Mutating a minibinder against an ABM domain-containing protein

The target is an ABM domain-containing protein from Pseudomonadota.

Target sequence: MVIEITNYYALPGSADAVLAQRRHASDIRVQLGLPPGRIFRKLEGDGPDVRWECTFESRAELERDLVARGQSEEFAQARKDMHRLLERFERHIQEAVGHLP

Starting binder sequence: HLSLEEIEEKIEENKAELKKVNKAYDALSARVRRMEETGEAKINKKLVHDHKFLLDEMEEKMAVLRHQIEQLKEERARR

Modelled complex:
Amino acid sequence: MVIEITNYYALPGSADAVLAQRRHASDIRVQLGLPPGRIFRKLEGDGPDVRWECTFESRAELERDLVARGQSEEFAQARKDMHRLLERFERHIQEAVGHLP
Amino acid sequence: HLSLEEIEEKIEENKAELKKVNKAYDALSARVRRMEETGEAKINKKLVHDHKFLLDEMEEKMAVLRHQIEQLKEERARR
């Protein structure tokens, strides 16, 4: 079980726009036949303004996802639009240790 | 409908492009790591952000190239 995580740190005043753009990207994922993932908005404390997570059964499933999104011009444009809203971006690929709920 | 020769040529072209992108990815990834380790990332935040954007694009491009190579190999095997 593999998880992809993206953490979005908005430019000042842009947190709502980042959230809207992440929802748009997840809509594109659904149009491509991909899982939309889960989106989280910061309530309190330090950390990203918006976080996205998606689980995959294997690295092979993630590879297929990367192929599908990489062939999509609409997804590429969504990523460029997101890039303009951010002061910082993080992406992590992690392996599940033990059982995930 | 491609000939075997055309299939082989496309396989070699995609492998060459994959090698180029992978080499560029490794170099850029190492550069970002050095910027973070030396503290330059805090000084030149935009450059690091732009580099990370490119790394994500390169990873997707490499995945697409690997997929295209596999598709061509399957076509070759059907001959």

Every structure described here, and every gain, loss or lack of change in binding, is a computational estimate rather than a measurement.

Design 1 makes two mutations in the starting binder, K19E and H49A. Lys19, on the first helix, has no stable contact with the target, while His49, on the second, hydrogen-bonds to target His83 and rests against both it and Leu86. If these mutations were made, binding would probably be much improved. Glu19 stays out of contact, Ala49 sits against target Arg88, and binder Lys46 gains a hydrogen bond to the backbone of target His83. The smaller side chain may let the helix settle more comfortably, though neither mutation is tested alone. Both carry forward in the new running best.

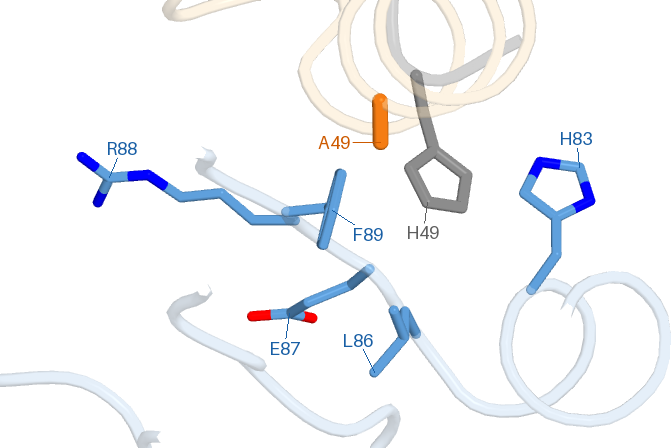
H49A, with the old side chain in gray, the new one in orange and target residues, including His83, Leu86 and Arg88, in blue. Each close-up shows one of several predicted models, with close polar atoms joined by dashes; the text follows the consensus of the predictions, so the two can differ.

Design 2 adds A49E and A63H, replacing alanines that touch target Arg88 and Leu66, respectively. The pair is predicted to weaken binding. Glu49 keeps the Arg88 contact and hydrogen-bonds to the backbone of target Phe89, while His63 keeps Leu66 and bonds to target Glu63. However, binder Lys46 loses its hydrogen bonds to the target backbone, and binder Asp56 loses its salt bridge to target Arg91. Accommodating the larger side chains seems to cost more than their new bonds repay.

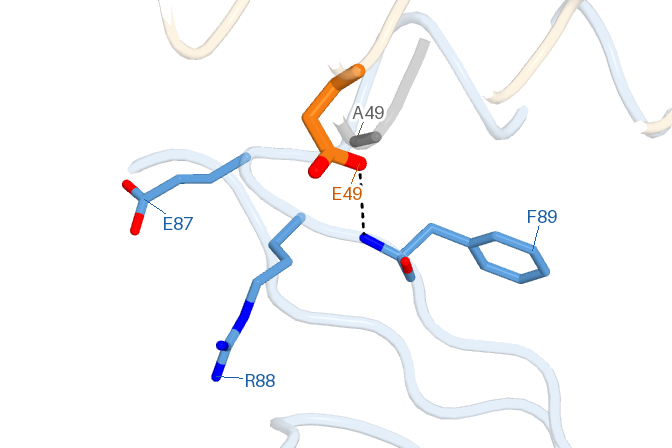
A49E beside target Glu87, Arg88 and Phe89.

Design 3 combines V64L and R66H. Binder Val64 nestles against target Val67, Gly70 and Gln71, and binder Arg66 forms a salt bridge with target Glu63. With these mutations, the binder is expected to hold the target far less firmly than the running best does. It cannot be placed reliably on the target, so there are no new contacts to explain the drop.

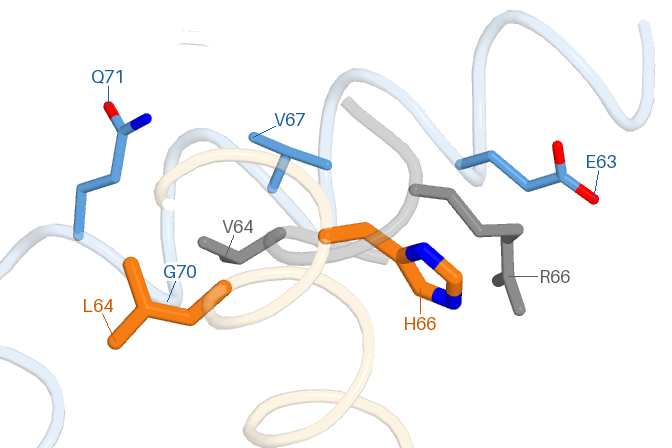
V64L and R66H with target Glu63, Val67, Gly70 and Gln71.

Design 4 tries E59I and R66A. Binder Glu59 lies against target Leu66 and pairs with target Arg91, while binder Arg66 pairs with target Glu63. Were both replaced, binding would probably be severely compromised. Ile59 still touches Leu66, but both salt bridges disappear, and binder Val64 slips off target Val67. A new bridge from binder Lys45 to target Glu87 apparently cannot make up for those losses.

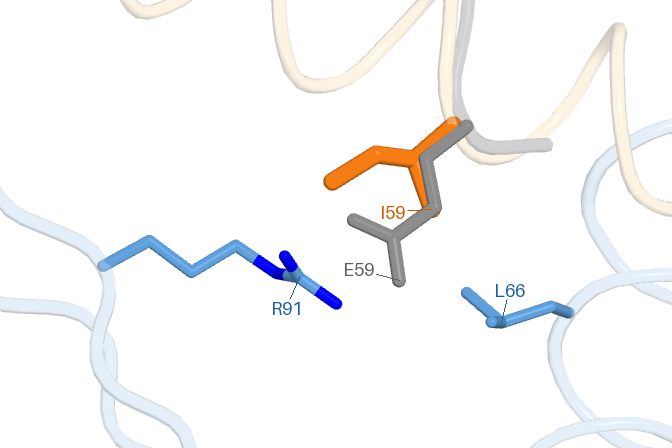
E59I next to target Leu66 and Arg91.

Design 5 makes one mutation, R66E, reversing the charge of the binder residue that pairs with target Glu63. This sharply weakens predicted binding. Glu66 now puts a negative charge close to the target's negative side chain. With nothing else mutated, the likely cause is the exchange of an attraction for a repulsion.

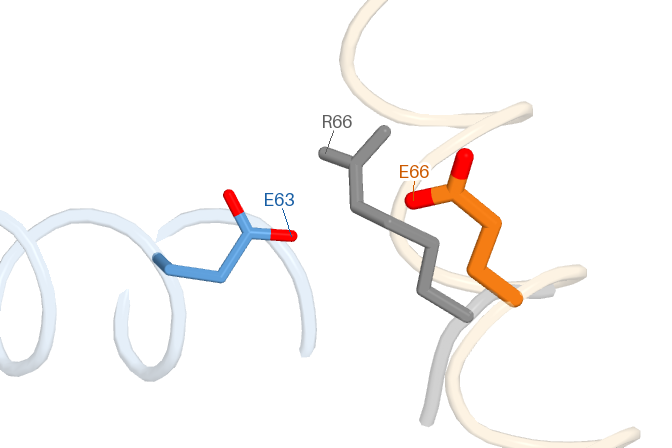
R66E and target Glu63.

Design 6 pairs D50S with A63H. Binder Asp50 touches and hydrogen-bonds to target His83, and binder Ala63 meets target Leu66. With the two mutations, the binder is predicted to grip the target much more loosely. No dependable arrangement of the complex emerges. Serine may be too short to reach His83, or histidine too bulky for position 63, but there are no contacts to settle the question.

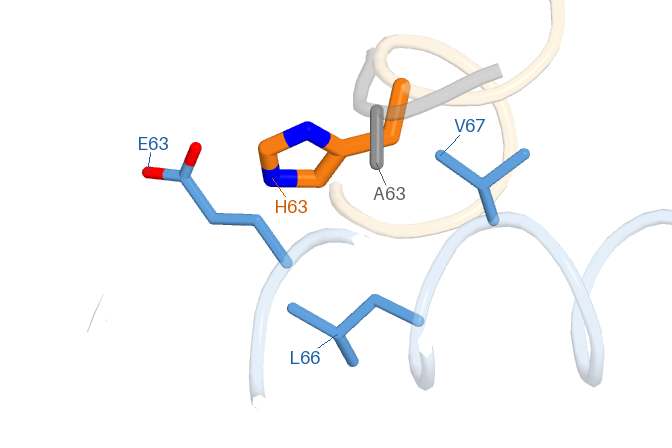
A63H near target Glu63, Leu66 and Val67.

Design 7 tests A63V, adding two methyl groups to the alanine that faces target Leu66. If this mutation were made, binding would probably suffer greatly. Val63 only grazes target Glu63, Leu66 and Val67, and contacts shift along the helix. Binder Ala49, Asp56 and Glu59 part from target Arg88, Arg91 and Leu66, respectively. Binder Glu60 picks up the last two but also comes near the like charge of target Glu4. A branched side chain here may push the helix out of its seat.

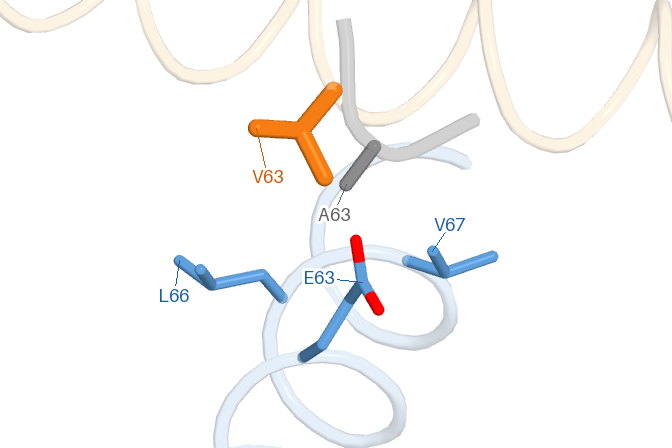
A63V with target Glu63, Leu66 and Val67.

Design 8 introduces F53W. The binder's Phe53 ring lies among target Arg79, His83, Leu86 and Phe89. The mutation lowers computed binding strength. Trp53 keeps all those neighbors and also reaches target Met82, but binder Lys46 loses its hydrogen bond to the backbone of target His83. The larger ring may disturb the nearby fit, a reminder that touching more of the target need not help.

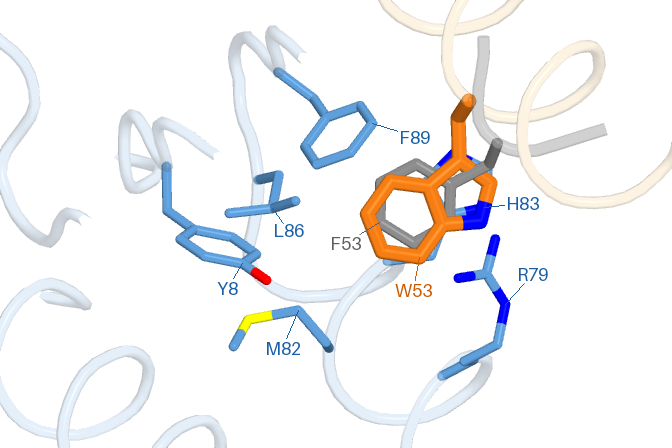
F53W among target residues including Arg79, Met82, His83, Leu86 and Phe89.

Design 9 brings together K45E and R66Y. Binder Lys45 just brushes target Glu87, while binder Arg66 has its salt bridge to target Glu63. So mutated, the binder is expected to hold on far less tightly. Glu45 forms a bridge with target Arg88 but sits near the negative Glu87, and Tyr66 finds no lasting partner. The lost bridge at position 66 probably matters, as design 5 suggests, and repulsion at position 45 may add to the cost.

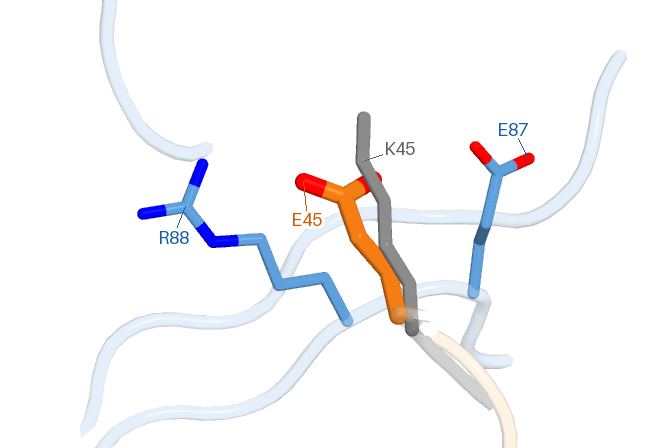
K45E beside target Glu87 and Arg88.

Design 10 makes E59K, changing the glutamate that touches target Leu66 and pairs with target Arg91. With lysine there, binding would probably be badly impaired. Lys59 lies against both residues, but its positive charge is now close to that of Arg91. Since the packing survives, the charge reversal is the likeliest explanation.

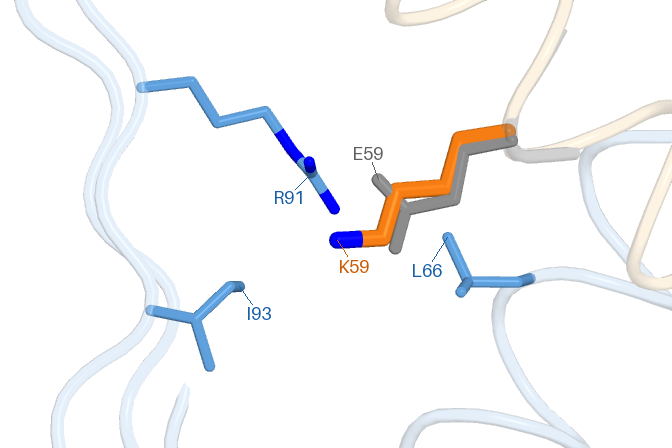
E59K with target Leu66, Arg91 and Ile93.

Design 11 installs two valines, F53V and A63V. Binder Phe53 occupies the patch formed by target Arg79, His83, Leu86 and Phe89, and binder Ala63 touches target Leu66. Together the mutations greatly weaken modelled binding. The binder's position becomes too uncertain to read contacts from. A63V already carries a large predicted penalty alone, so the cost of removing the ring cannot be separated out.

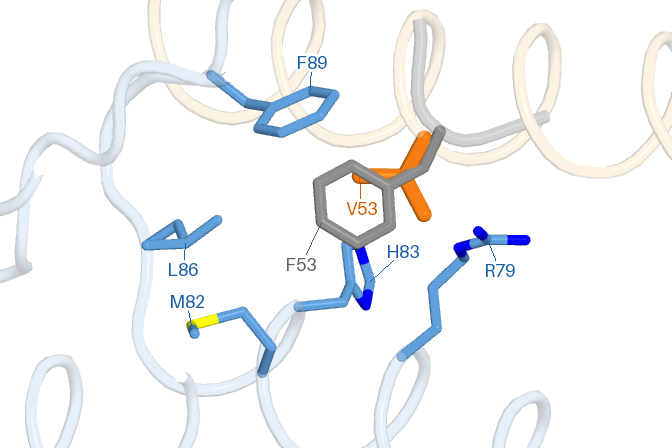
F53V among target Arg79, Met82, His83, Leu86 and Phe89.

Design 12 tries F53K and E59D. These replace the same ring, next to target Arg79 and Phe89, and shorten the acid that reaches target Leu66 and Arg91. With both, the binder's predicted hold on the target is far weaker. Again, no trustworthy structure is available to explain why. Lysine would plausibly be unwelcome on a partly hydrophobic patch beside an arginine, and aspartate might fall short of Arg91.

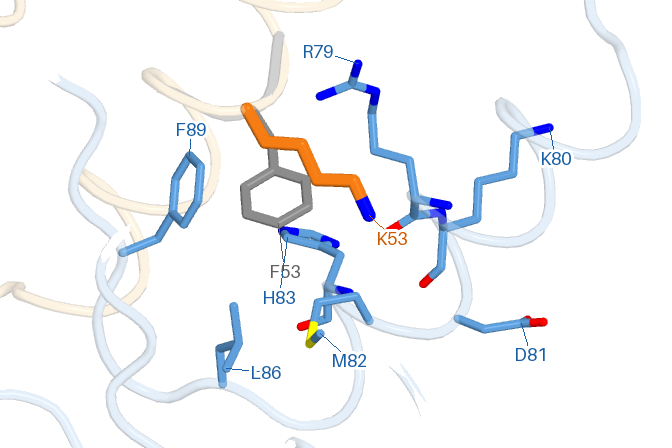
F53K, laid onto the earlier design's pose, with target residues including Arg79, His83, Leu86 and Phe89.

Design 13 removes two acids through D56F and E60S. Binder Asp56 forms salt bridges with target Arg79 and Arg91, while binder Glu60 pairs with Arg79 and leans on target Arg69 and Gly70. If both mutations were made, binding would probably fall steeply. Phe56 lies against target Arg79, Phe89 and Arg91, and Ser60 hydrogen-bonds to Arg79. Those contacts seem a poor substitute when Arg79 loses both acidic partners, although either mutation could be responsible.

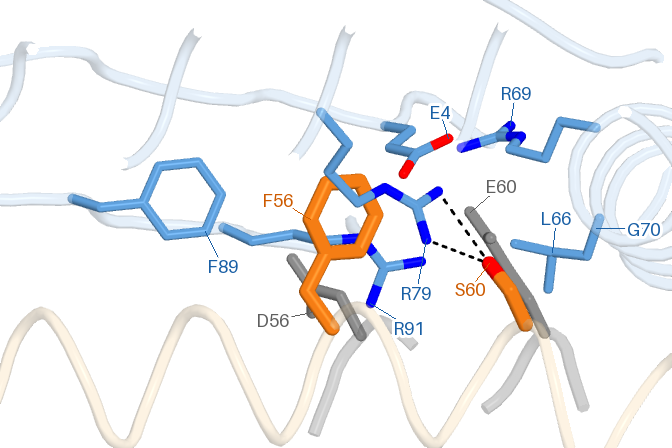
D56F and E60S with target residues including Arg69, Gly70, Arg79, Phe89 and Arg91.

Design 14 combines D56N and E70K. Binder Asp56 bridges to target Arg79 and Arg91, whereas binder Glu70 makes no persistent contact. The pair has essentially no effect on predicted binding, and the running best stays as it is. Asn56 touches and hydrogen-bonds to Arg91, and Lys70 remains unengaged. This suggests that a neutral polar side chain can stand in for the charge at position 56.

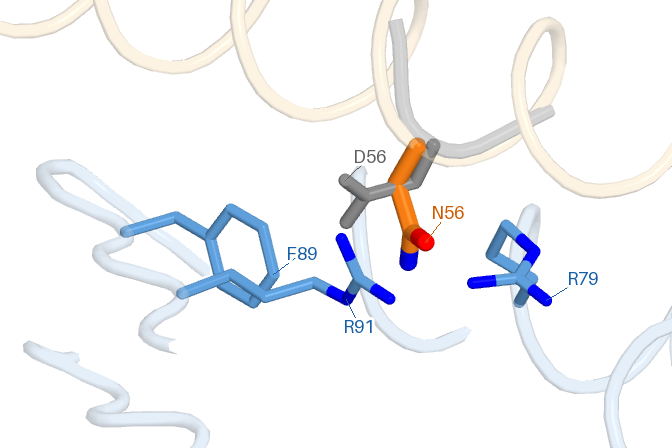
D56N near target Arg79, Phe89 and Arg91.

Design 15 tests K46A, trimming the lysine that hydrogen-bonds to the backbone of target His83 and Leu86. With alanine there, the binder is expected to hold the target about as firmly, and the mutation is not kept. Ala46 makes no lasting contact, and binder Ala49 also comes away from target Arg88. The lysine's bonds may be worth little overall, perhaps because water can satisfy the same groups. Their loss alone is therefore unlikely to explain designs 2 and 8.

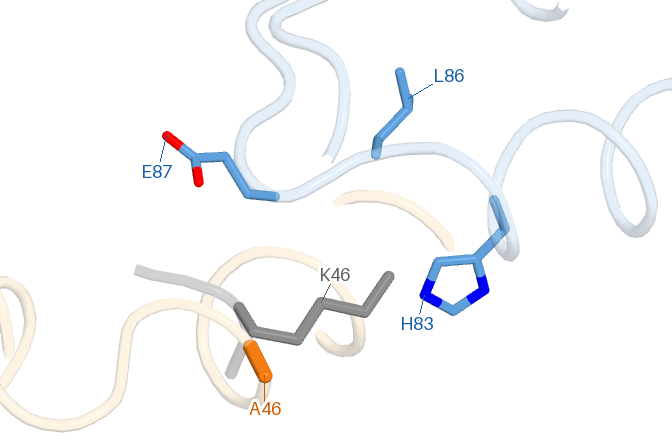
K46A beside target His83, Leu86 and Glu87.

Design 16 makes D56Q, replacing the aspartate that pairs with target Arg79 and Arg91 with a longer, neutral amide. If this mutation were made, binding would probably improve. Gln56 gives up both salt bridges and rests against Arg91. The contacts do not fully explain the gain, but binder Glu59 and Glu60 already pair with these arginines, so another acid may be redundant and costly to draw out of water. D56Q joins K19E and H49A in the running best.

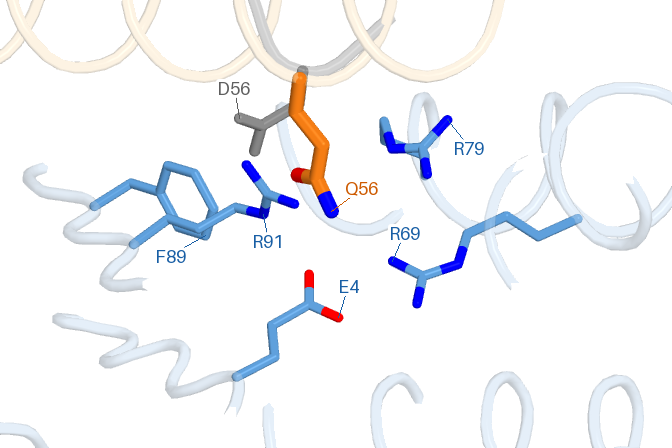
D56Q with target Glu4, Arg69, Arg79, Phe89 and Arg91.

Design 17 adds A63I to the new running best, enlarging the alanine that sits against target Leu66. The mutation is predicted to weaken binding substantially. Ile63 still touches Leu66, but binder Arg66 loses its bridge to target Glu63. Binder Lys52 and Glu59 also surrender their contacts with target Phe89 and Leu66 to binder Gln56 and Glu60. As with valine, extra bulk appears to shift the helix across the target.

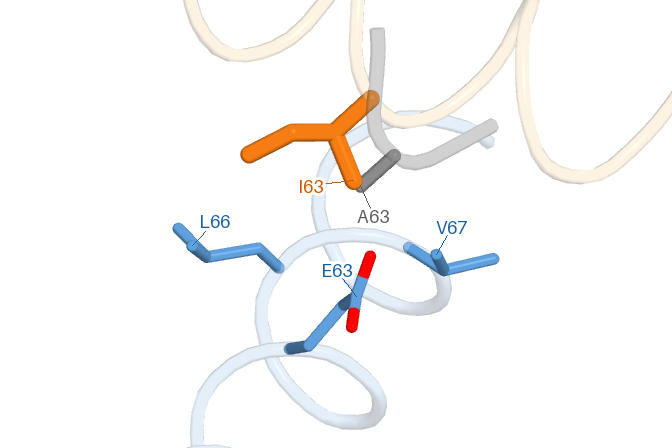
A63I near target Glu63, Leu66 and Val67.

Design 18 tries V64L alone, lengthening the valine tucked against target Val67, Gly70 and Gln71. With leucine, the binder is predicted to hold the target less firmly. Leu64 touches only Gln71, while binder Glu60 meets target Gly70 and loses a salt bridge to target Arg69. The compact valine seems to match this stretch of target helix more closely.

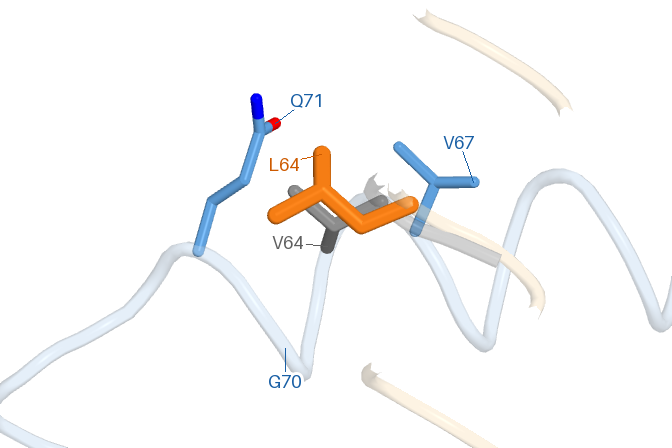
V64L with target Val67, Gly70 and Gln71.

The best design overall is design 16, which carries K19E, H49A and D56Q. It is predicted to bind far better than the starting binder, and its interface is modelled with confidence.

Final binder sequence: HLSLEEIEEKIEENKAELEKVNKAYDALSARVRRMEETGEAKINKKLVADHKFLLQEMEEKMAVLRHQIEQLKEERARR

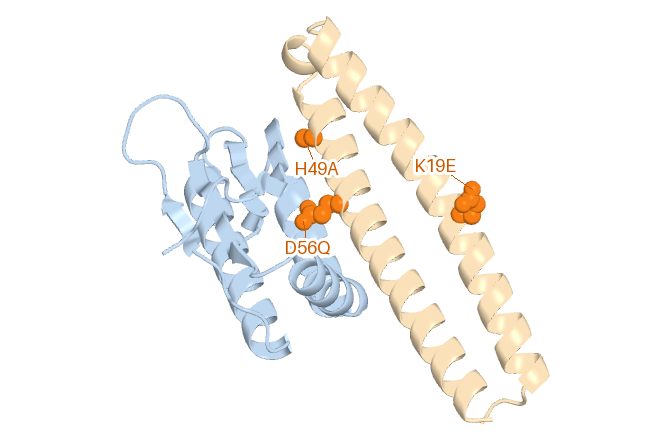
The whole final complex, with the target in pale blue, the binder in pale orange and the side chains that differ from the start as orange spheres.

What does this target want from a binder? The predictions favor an interface carried by the binder's second helix, with charges that complement the target's. Binder Glu59 pairs with target Arg91, binder Glu60 with target Arg69 and Arg79, and binder Arg66 with target Glu63. The evidence is clearest for an acid at 59 and arginine at 66, where single charge reversals are very costly. Not every salt bridge is needed, however, since position 56 does better with neutral glutamine.

The predictions also favor closely matched sizes. Phenylalanine at binder position 53 suits the patch formed by target Arg79, His83, Leu86 and Phe89. Alanine at 63 suits the close approach to target Leu66, and valine at 64 fits against target Val67, Gly70 and Gln71. Alanine at 49, beside target Arg88 and Phe89, and aspartate at 50, bonded to target His83, look worth keeping, though both are tested only alongside other mutations. Binder Lys46 appears dispensable.

On these predictions, the things to avoid are like charges facing target Glu63 or Arg91, larger side chains at binder positions 53 and 64, and especially added bulk at binder position 63, where a small increase in size can rearrange contacts along much of the helix.